Biochemist: How does a minibinder grip a helical surface where greasy side chains sit among charged ones? The target is type III pantothenate kinase from Alkalimarinus.

Target sequence: MNLQIDAGNSFLKWRVLDGSKVVCRGRESTSAQQLMSDVDVWSEIQAVAISSVASEQVDGRLRDLFRVKLPDIEPVFASSEAFYGAVTNGYDNPRQLGVDRWLAIIASYSLCRESCFVVDCGSAITIDVVDGEGRHQGGYILPGLELMKQGLSSGTKKVEFESIELDSVQYGVNTTECVNGGAYFALLSVFEGLHARMKKEQIKRVIVTGGDGARVSGLLDFVEYHPDLVFEGLSLVTKGVK

Starting binder: SEREELEAMLLRLVDLTYDGGPSDFEEIMRLGRRIMERIEELGPAAEQFKELVERLLRQARKKHRAALAAQ

Backbone model:
Amino acid sequence: MNLQIDAGNSFLKWRVLDGSKVVCRGRESTSAQQLMSDVDVWSEIQAVAISSVASEQVDGRLRDLFRVKLPDIEPVFASSEAFYGAVTNGYDNPRQLGVDRWLAIIASYSLCRESCFVVDCGSAITIDVVDGEGRHQGGYILPGLELMKQGLSSGTKKVEFESIELDSVQYGVNTTECVNGGAYFALLSVFEGLHARMKKEQIKRVIVTGGDGARVSGLLDFVEYHPDLVFEGLSLVTKGVK
Amino acid sequence: SEREELEAMLLRLVDLTYDGGPSDFEEIMRLGRRIMERIEELGPAAEQFKELVERLLRQARKKHRAALAAQ
């Protein structure tokens, strides 16, 4: 079995594969008191692949966990490279592109072989543009829904609200509705802007991942939701590594 | 088994070293000493963990000194 990890700044996600089949998965805080304690198939794991944009403390903790649980296995940390097959990295310095974005770009182009917007609706919203020949053109980074709201609570003393899930862009008639509806309105406006660009820039597909991407994909018929996109990228770049 | 017991102690040490607070320092040092004794008792099969334990204890001491300096 293969263990895959996607470590962000606040949360990590993991899944265990038997061939192409996901046999278990989990999500937890990077500051959990017992990291990855829900994994109960350690003895069956033969390889570990990691996508990390987390701190060196989180990376070190993961390495030390594997030195105990999997002492005979060298975990592979994916890195952003200048290219992967036909896919080229558009950053001036390819190593500065977040590895999660790089993996999502690779997986998206491998999936469609066409020009696409690659959108990850996670803690941050990331947008990356890939042309029909697999050339990454660059992108955008925006705060995600919770970061937008946190910016209001930390930046102003007079904006008091409760954070809720509100899937409506109806005008709010109290502060809670205005803040939560406004964040969701901003997210949908990103996709409206991308949709308008598809024809002008001849982009064929919009590939979406991330938890908040699920909320959007039910409303917008031009997007394609792939919840495991980063993990699919990990599988591609670690193919044949054993 | 003896291997499973050592593994549980090592995981406890890892978790305390990374996620523990200043009040856990004495437990970290006690646990580290017990693990080192256990490694020596088990011999070559457990020797591979000695460097890990030594590094975790150095990390904990550094964290503890920084916490004392901030008081």
């Amino acid at each position: 079995m293969n263990l895959q990890i996607d470590a962000g700044n606040s949360f990590l996600k993991w899944r265990v594969l038997d061939g192409s089949k996901v046999v278990c998965r989990g999500r937890e805080s990077t500051s959990a008191q017992q990291l990855m304690s829900d994994v109960d198939v350690w003895s069956e794991i033969q390889a570990v692949a990691i996508s990390s944009v987390a701190s060196e403390q989180v990376d070190g903790r993961l390495r030390d966990l594997f030195r105990v649980k999997l002492p005979d296995i060298e975990p592979v940390f994916a890195s952003s490279e200048a290219f992967y097959g036909a896919v080229t990295n558009g950053y001036d310095n390819p190593r500065q592109l977040g590895v999660d974005r790089w993996l999502a770009i690779i997986a998206s182009y491998s999936l469609c072989r066409e020009s696409c917007f690659v959108v990850d609706c996670g803690s941050a919203i990331t947008i990356d543009v890939v042309d029909g020949e697999g050339r990454h053109q660059g992108g955008y980074i925006l705060p995600g829904l919770e970061l937008m709201k946190q910016g209001l609570s930390s930046g102003t003393k007079k904006v008091e609200f409760e954070s809720i899930e509100l899937d409506s862009v109806q005008y709010g008639v109290n502060t809670t509705e205005c803040v939560n509806g406004g964040a969701y309105f901003a997210l949908l406006s990103v996709f409206e802007g991308l949709h308008a660009r598809m024809k002008k820039e001849q982009i064929k597909r919009v590939i979406v991942t991330g938890g908040d991407g699920a909320r959007v994909s039910g409303l917008l018929d031009f997007v394609e939701y792939h919840p495991d996109l980063v993990f699919e990228g990990l599988s591609l770049v670690t193919k044949g590594v054993k | 088994s003896e291997r499973e017991e050592l593994e549980a102690m090592l995981l406890r040490l890892v978790d305390l070293t990374y996620d523990g607070g200043p009040s856990d320092f004495e437990e970290i040092m006690r646990l580290g000493r017990r693990i080192m004794e256990r490694i020596e008792e088990l011999g070559p099969a457990a020797e591979q963990f000695k460097e890990l334990v030594e590094r975790l204890l150095r990390q904990a001491r550094k964290k503890h000194r920084a916490a004392l300096a901030a008081q």

Structural biologist: Every structure and binding verdict here comes from computation, not experiment. Each candidate is compared with the reference, the best design so far.

Biochemist: In binder helix 1, Y18 lies against target G60, R61 and D64, hydrogen-bonding to D64 and the G60 backbone. Is Y18->E beneficial, detrimental or neutral?

Structural biologist: Strongly detrimental in the prediction, with no reliable bound arrangement. Glutamate probably forfeits the ring's packing and brings negative charge near the target's D64.

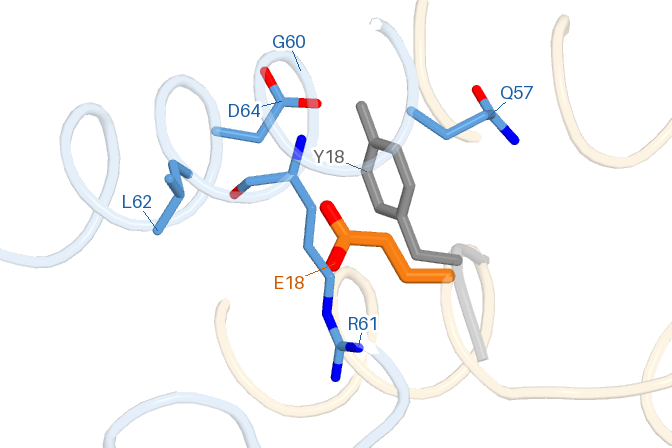
Y18->E laid onto the reference pose near target G60, R61 and D64, with the old side chain gray, the new orange and target residues blue. Here and below, any dashes link polar atoms that lie close in one sampled model; the text counts only contacts that most of the models share.

Biochemist: Binder L10, in the same helix, touches target V68. Does L10->M gain or lose affinity?

Structural biologist: Neither; predicted affinity is about the same, so leucine stays. Methionine also meets V68, suggesting that another flexible hydrophobic chain can do this job.

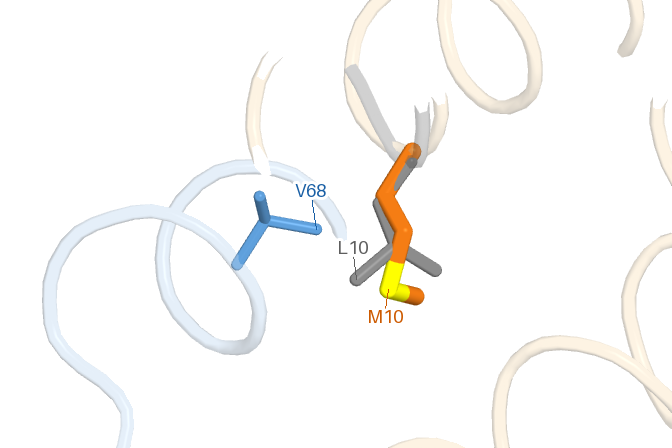
L10->M beside target V68.

Biochemist: Binder D15, also in helix 1, contacts target Q33 and forms a salt bridge with target R61. Would you expect D15->Y to loosen the hold?

Structural biologist: No, the modelled hold tightens, and this becomes the reference. Tyrosine rests against target A32, Q33 and R61. Binder D19 now pairs with R61, binder V14 also reaches that arginine, and binder L11 trades target K69 for L65. The ring plausibly adds coverage of the target's loop while another aspartate takes over the charge pairing.

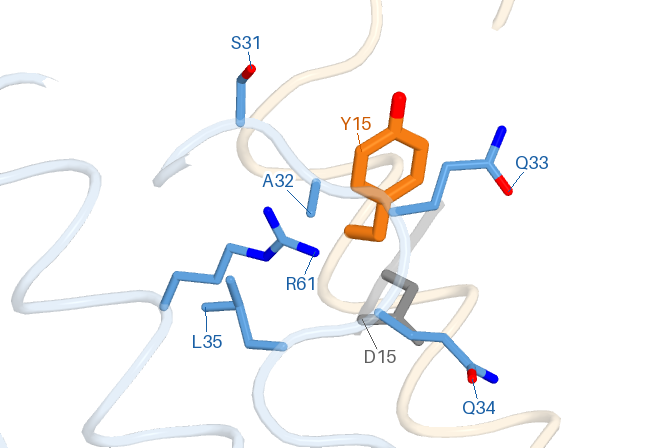
D15->Y with target A32, Q33 and R61.

Biochemist: Binder L11 now sits against target L65 and V68. Should I expect L11->F to boost binding?

Structural biologist: No, expect a steep decline. Phenylalanine keeps those partners and adds target K69, while binder V14 gains target L65 and binder L52 loses target R67. The bulkier ring may disturb how the helices seat together.

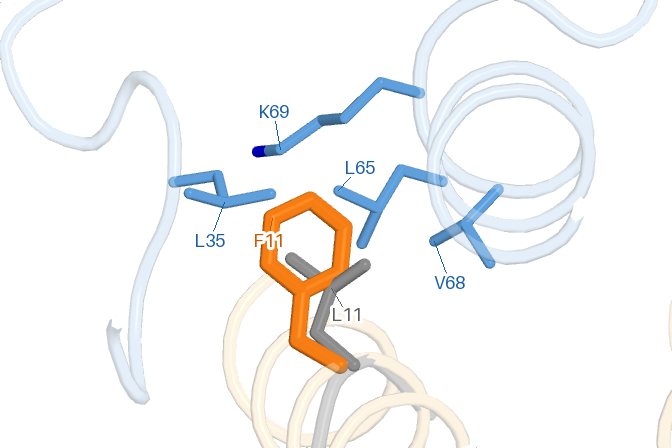
L11->F among target L35, L65, V68 and K69.

Biochemist: Binder A45, in helix 3, has no lasting contact with the target. Is the A45->S candidate a weaker or stronger partner?

Structural biologist: Apparently neither, as computed, so alanine remains. Serine makes no consistent contact either, which probably explains the indifference.

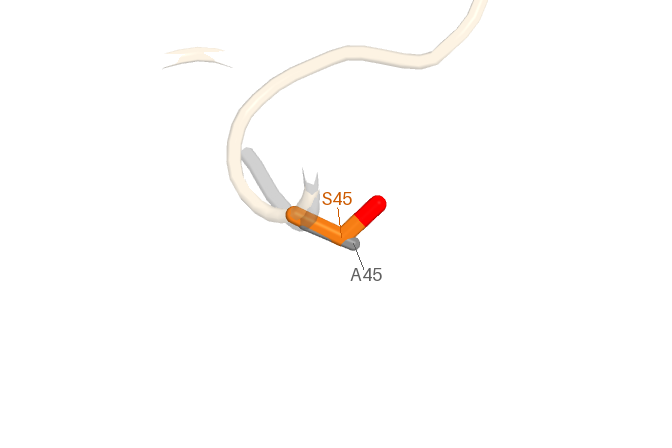
A45->S, with no target residue near enough to draw.

Biochemist: Return to binder L11, against target L65 and V68. Estimate whether L11->W improves, impairs or maintains binding.

Structural biologist: It is predicted to impair binding severely. Tryptophan retains both contacts and reaches target L35, W42 and K69, and binder V14 again picks up L65. Touching more residues need not mean fitting better; the indole may be too large to settle comfortably.

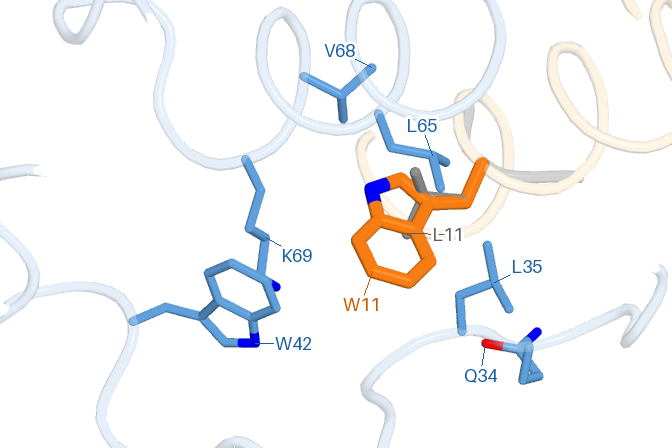
L11->W among target L35, W42, L65, V68 and K69.

Biochemist: Binder V14, in helix 1, leans on target R61 and D64. Choose a label for V14->I: beneficial, detrimental or neutral.

Structural biologist: Beneficial, by prediction, and the mutation joins Y15 in the reference. Isoleucine has the same partners, so the contacts alone don't explain the gain. Its extra carbon may fit more snugly against the nonpolar stems of those charged side chains.

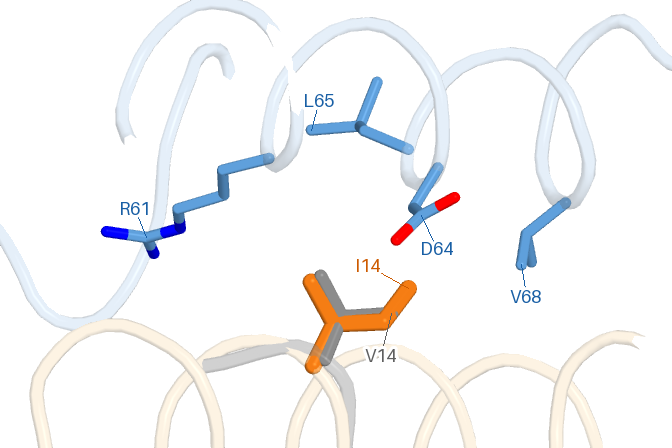
V14->I with target R61, D64, L65 and V68.

Biochemist: Binder L10 still touches target V68. Tell me whether L10->H gains or loses affinity.

Structural biologist: It loses a great deal of predicted affinity, although histidine still reaches V68. Since methionine is tolerated, I infer that a rigid, polar ring is a poor match for the valine's methyl groups.

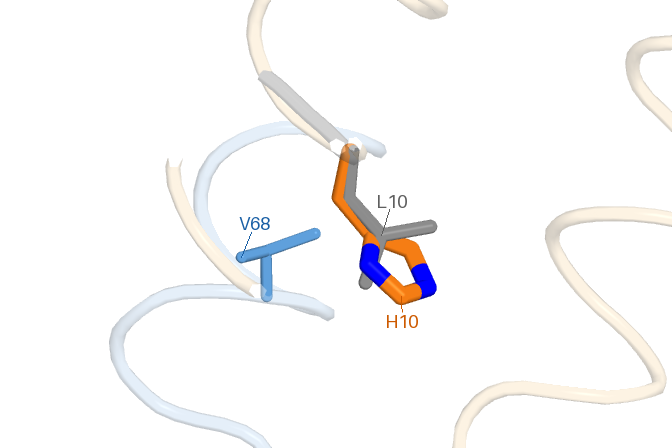
L10->H beside target V68.

Biochemist: Binder I14 lies against target R61 and D64. Would I14->H loosen the hold?

Structural biologist: Yes, the computed hold loosens sharply, and no trustworthy pose emerges. Valine and isoleucine both offer branched hydrocarbon here, whereas histidine may have an awkward shape and bury nitrogens without hydrogen-bond partners.

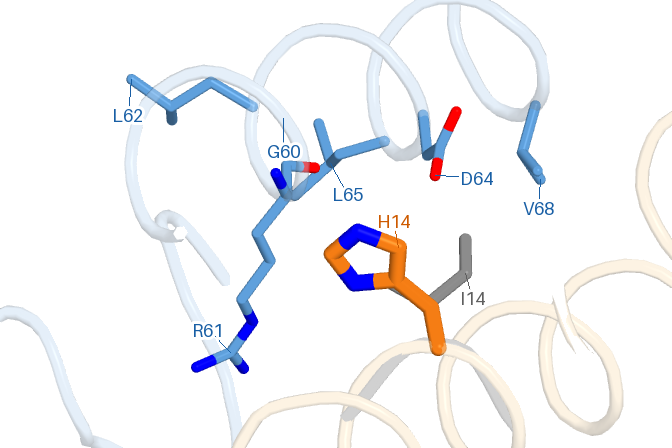
I14->H laid onto the reference pose near target R61, D64 and L65.

Biochemist: Early in helix 1, binder E7 touches target V68 and forms a salt bridge with target K69. Should E7->K boost binding?

Structural biologist: No, a large decline is predicted, and the binder's placement becomes uncertain. Reversing the charge presumably turns attraction to K69 into repulsion.

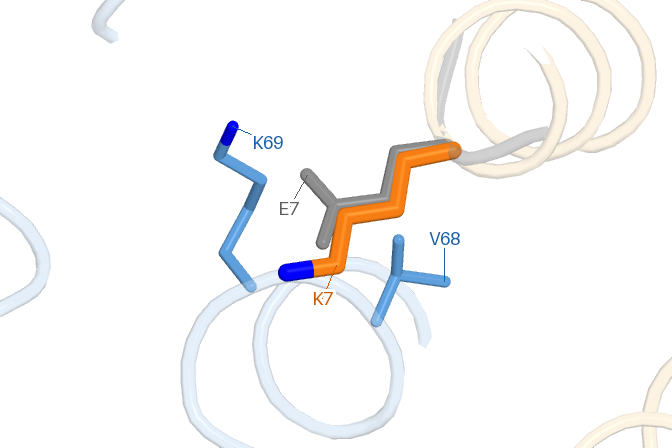
E7->K laid onto the reference pose near target V68 and K69.

Biochemist: With binder L11 resting on target L65 and V68, does L11->M make a weaker or stronger partner?

Structural biologist: Weaker, it appears from the prediction, though the drop is smaller than with the aromatics. Methionine keeps both contacts. Taken together, the mutations here suggest that leucine's compact, branched shape matters beyond simple hydrophobicity.

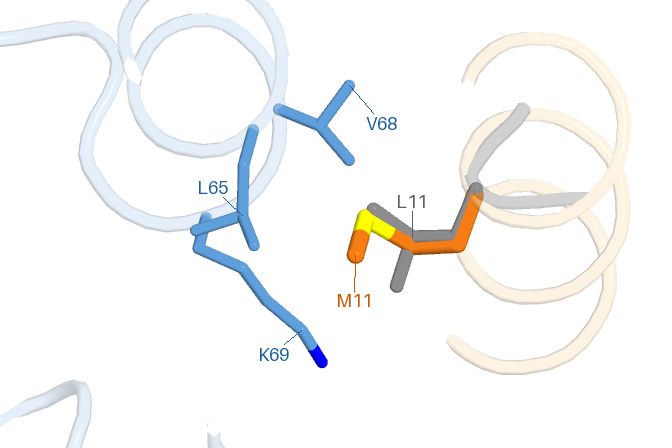
L11->M with target L65, V68 and K69.

Biochemist: Binder R55, in helix 3, forms a salt bridge with target D64 but lies near the positive target R67. Does R55->S improve, impair or maintain binding?

Structural biologist: It is expected to maintain it, and the reference keeps arginine. Serine has no persistent contact with the target. Losing an attraction and a repulsion together may roughly cancel out.

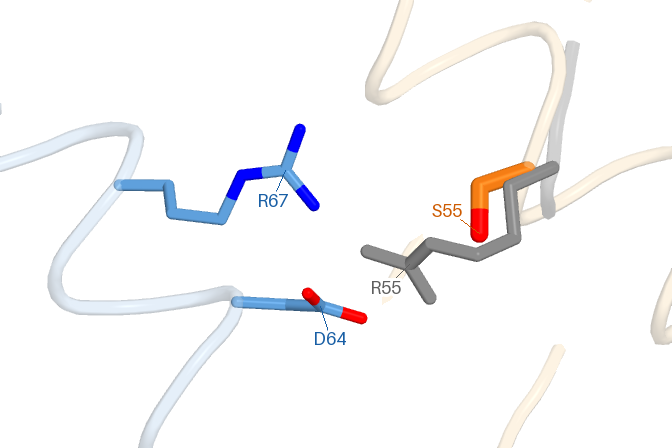
R55->S near target D64 and R67.

Biochemist: Binder Y15 covers target A32, Q33 and R61. Which label suits Y15->F: beneficial, detrimental or neutral?

Structural biologist: Neutral, as modelled, so tyrosine stays. Phenylalanine covers the same residues, implying that the ring does the work and the hydroxyl adds little.

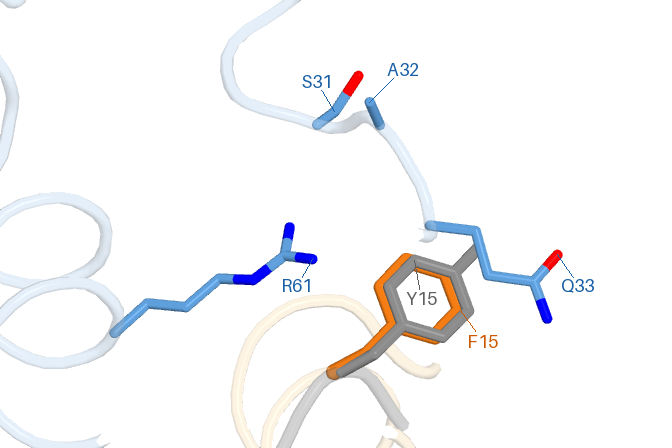
Y15->F with target A32, Q33 and R61.

Biochemist: From that same tyrosine, on target A32, Q33 and R61, does the reversion Y15->D gain or lose affinity?

Structural biologist: It loses predicted affinity. Aspartate restores its salt bridge with R61, and binder Y18 gains a hydrogen bond to that arginine's backbone. However, the loop contacts vanish, binder L11 leaves target L65, and binder I14 leaves R61. Aromatic packing seems worth more here than the polar interactions gained.

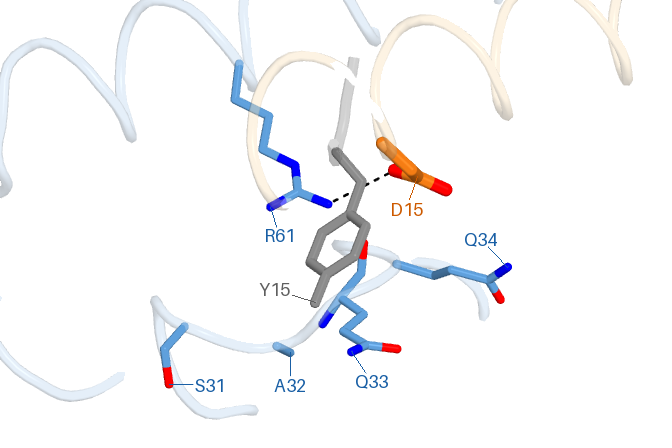
Y15->D with target A32, Q33 and R61.

Biochemist: Binder L52, in helix 3, sits against target D64. Would you expect L52->H to loosen the hold?

Structural biologist: Yes, the predicted hold loosens greatly. Histidine keeps D64 and adds target R67, so the contacts offer no clear explanation. Stripping water from a polar ring may cost more than its new surroundings repay.

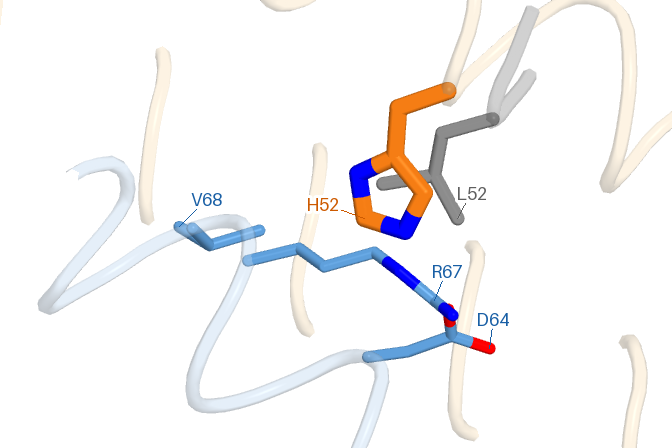
L52->H near target D64, R67 and V68.

Biochemist: Which design comes out best overall?

Structural biologist: The one carrying D15->Y and V14->I. It is predicted to bind far better than the starting design, with a confidently modelled interface.

Final binder: SEREELEAMLLRLIYLTYDGGPSDFEEIMRLGRRIMERIEELGPAAEQFKELVERLLRQARKKHRAALAAQ

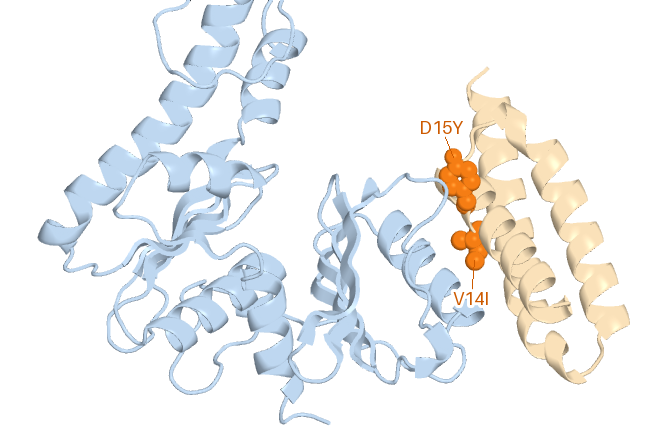
The whole final complex, with the target pale blue, the binder pale orange, and binder I14 and Y15 as orange spheres.

Biochemist: So what does this target want from a binder?

Structural biologist: The predictions favor a closely fitted hydrophobic face on binder helix 1. Position 10 takes leucine or methionine against target V68, position 11 prefers leucine against target L65 and V68, and position 14 does best with isoleucine against target R61 and D64. Position 15 favors tyrosine or phenylalanine, spanning R61 and the target loop at A32 and Q33.

Around that face, they favor keeping binder E7 opposite target K69, and binder Y18 with its hydrogen bonds to target G60 and D64. In helix 3, binder L52 is worth retaining, while positions 45 and 55 tolerate serine. Binder D19 pairs with target R61 and binder F49 touches target V68, but no candidate tests either.

The predictions argue against histidine at binder positions 10, 14 and 52, aromatics or methionine at 11, lysine at 7, aspartate at 15 and glutamate at 18. Even beside the target's charged residues, they often favor a well-shaped hydrocarbon or aromatic side chain over a more polar one.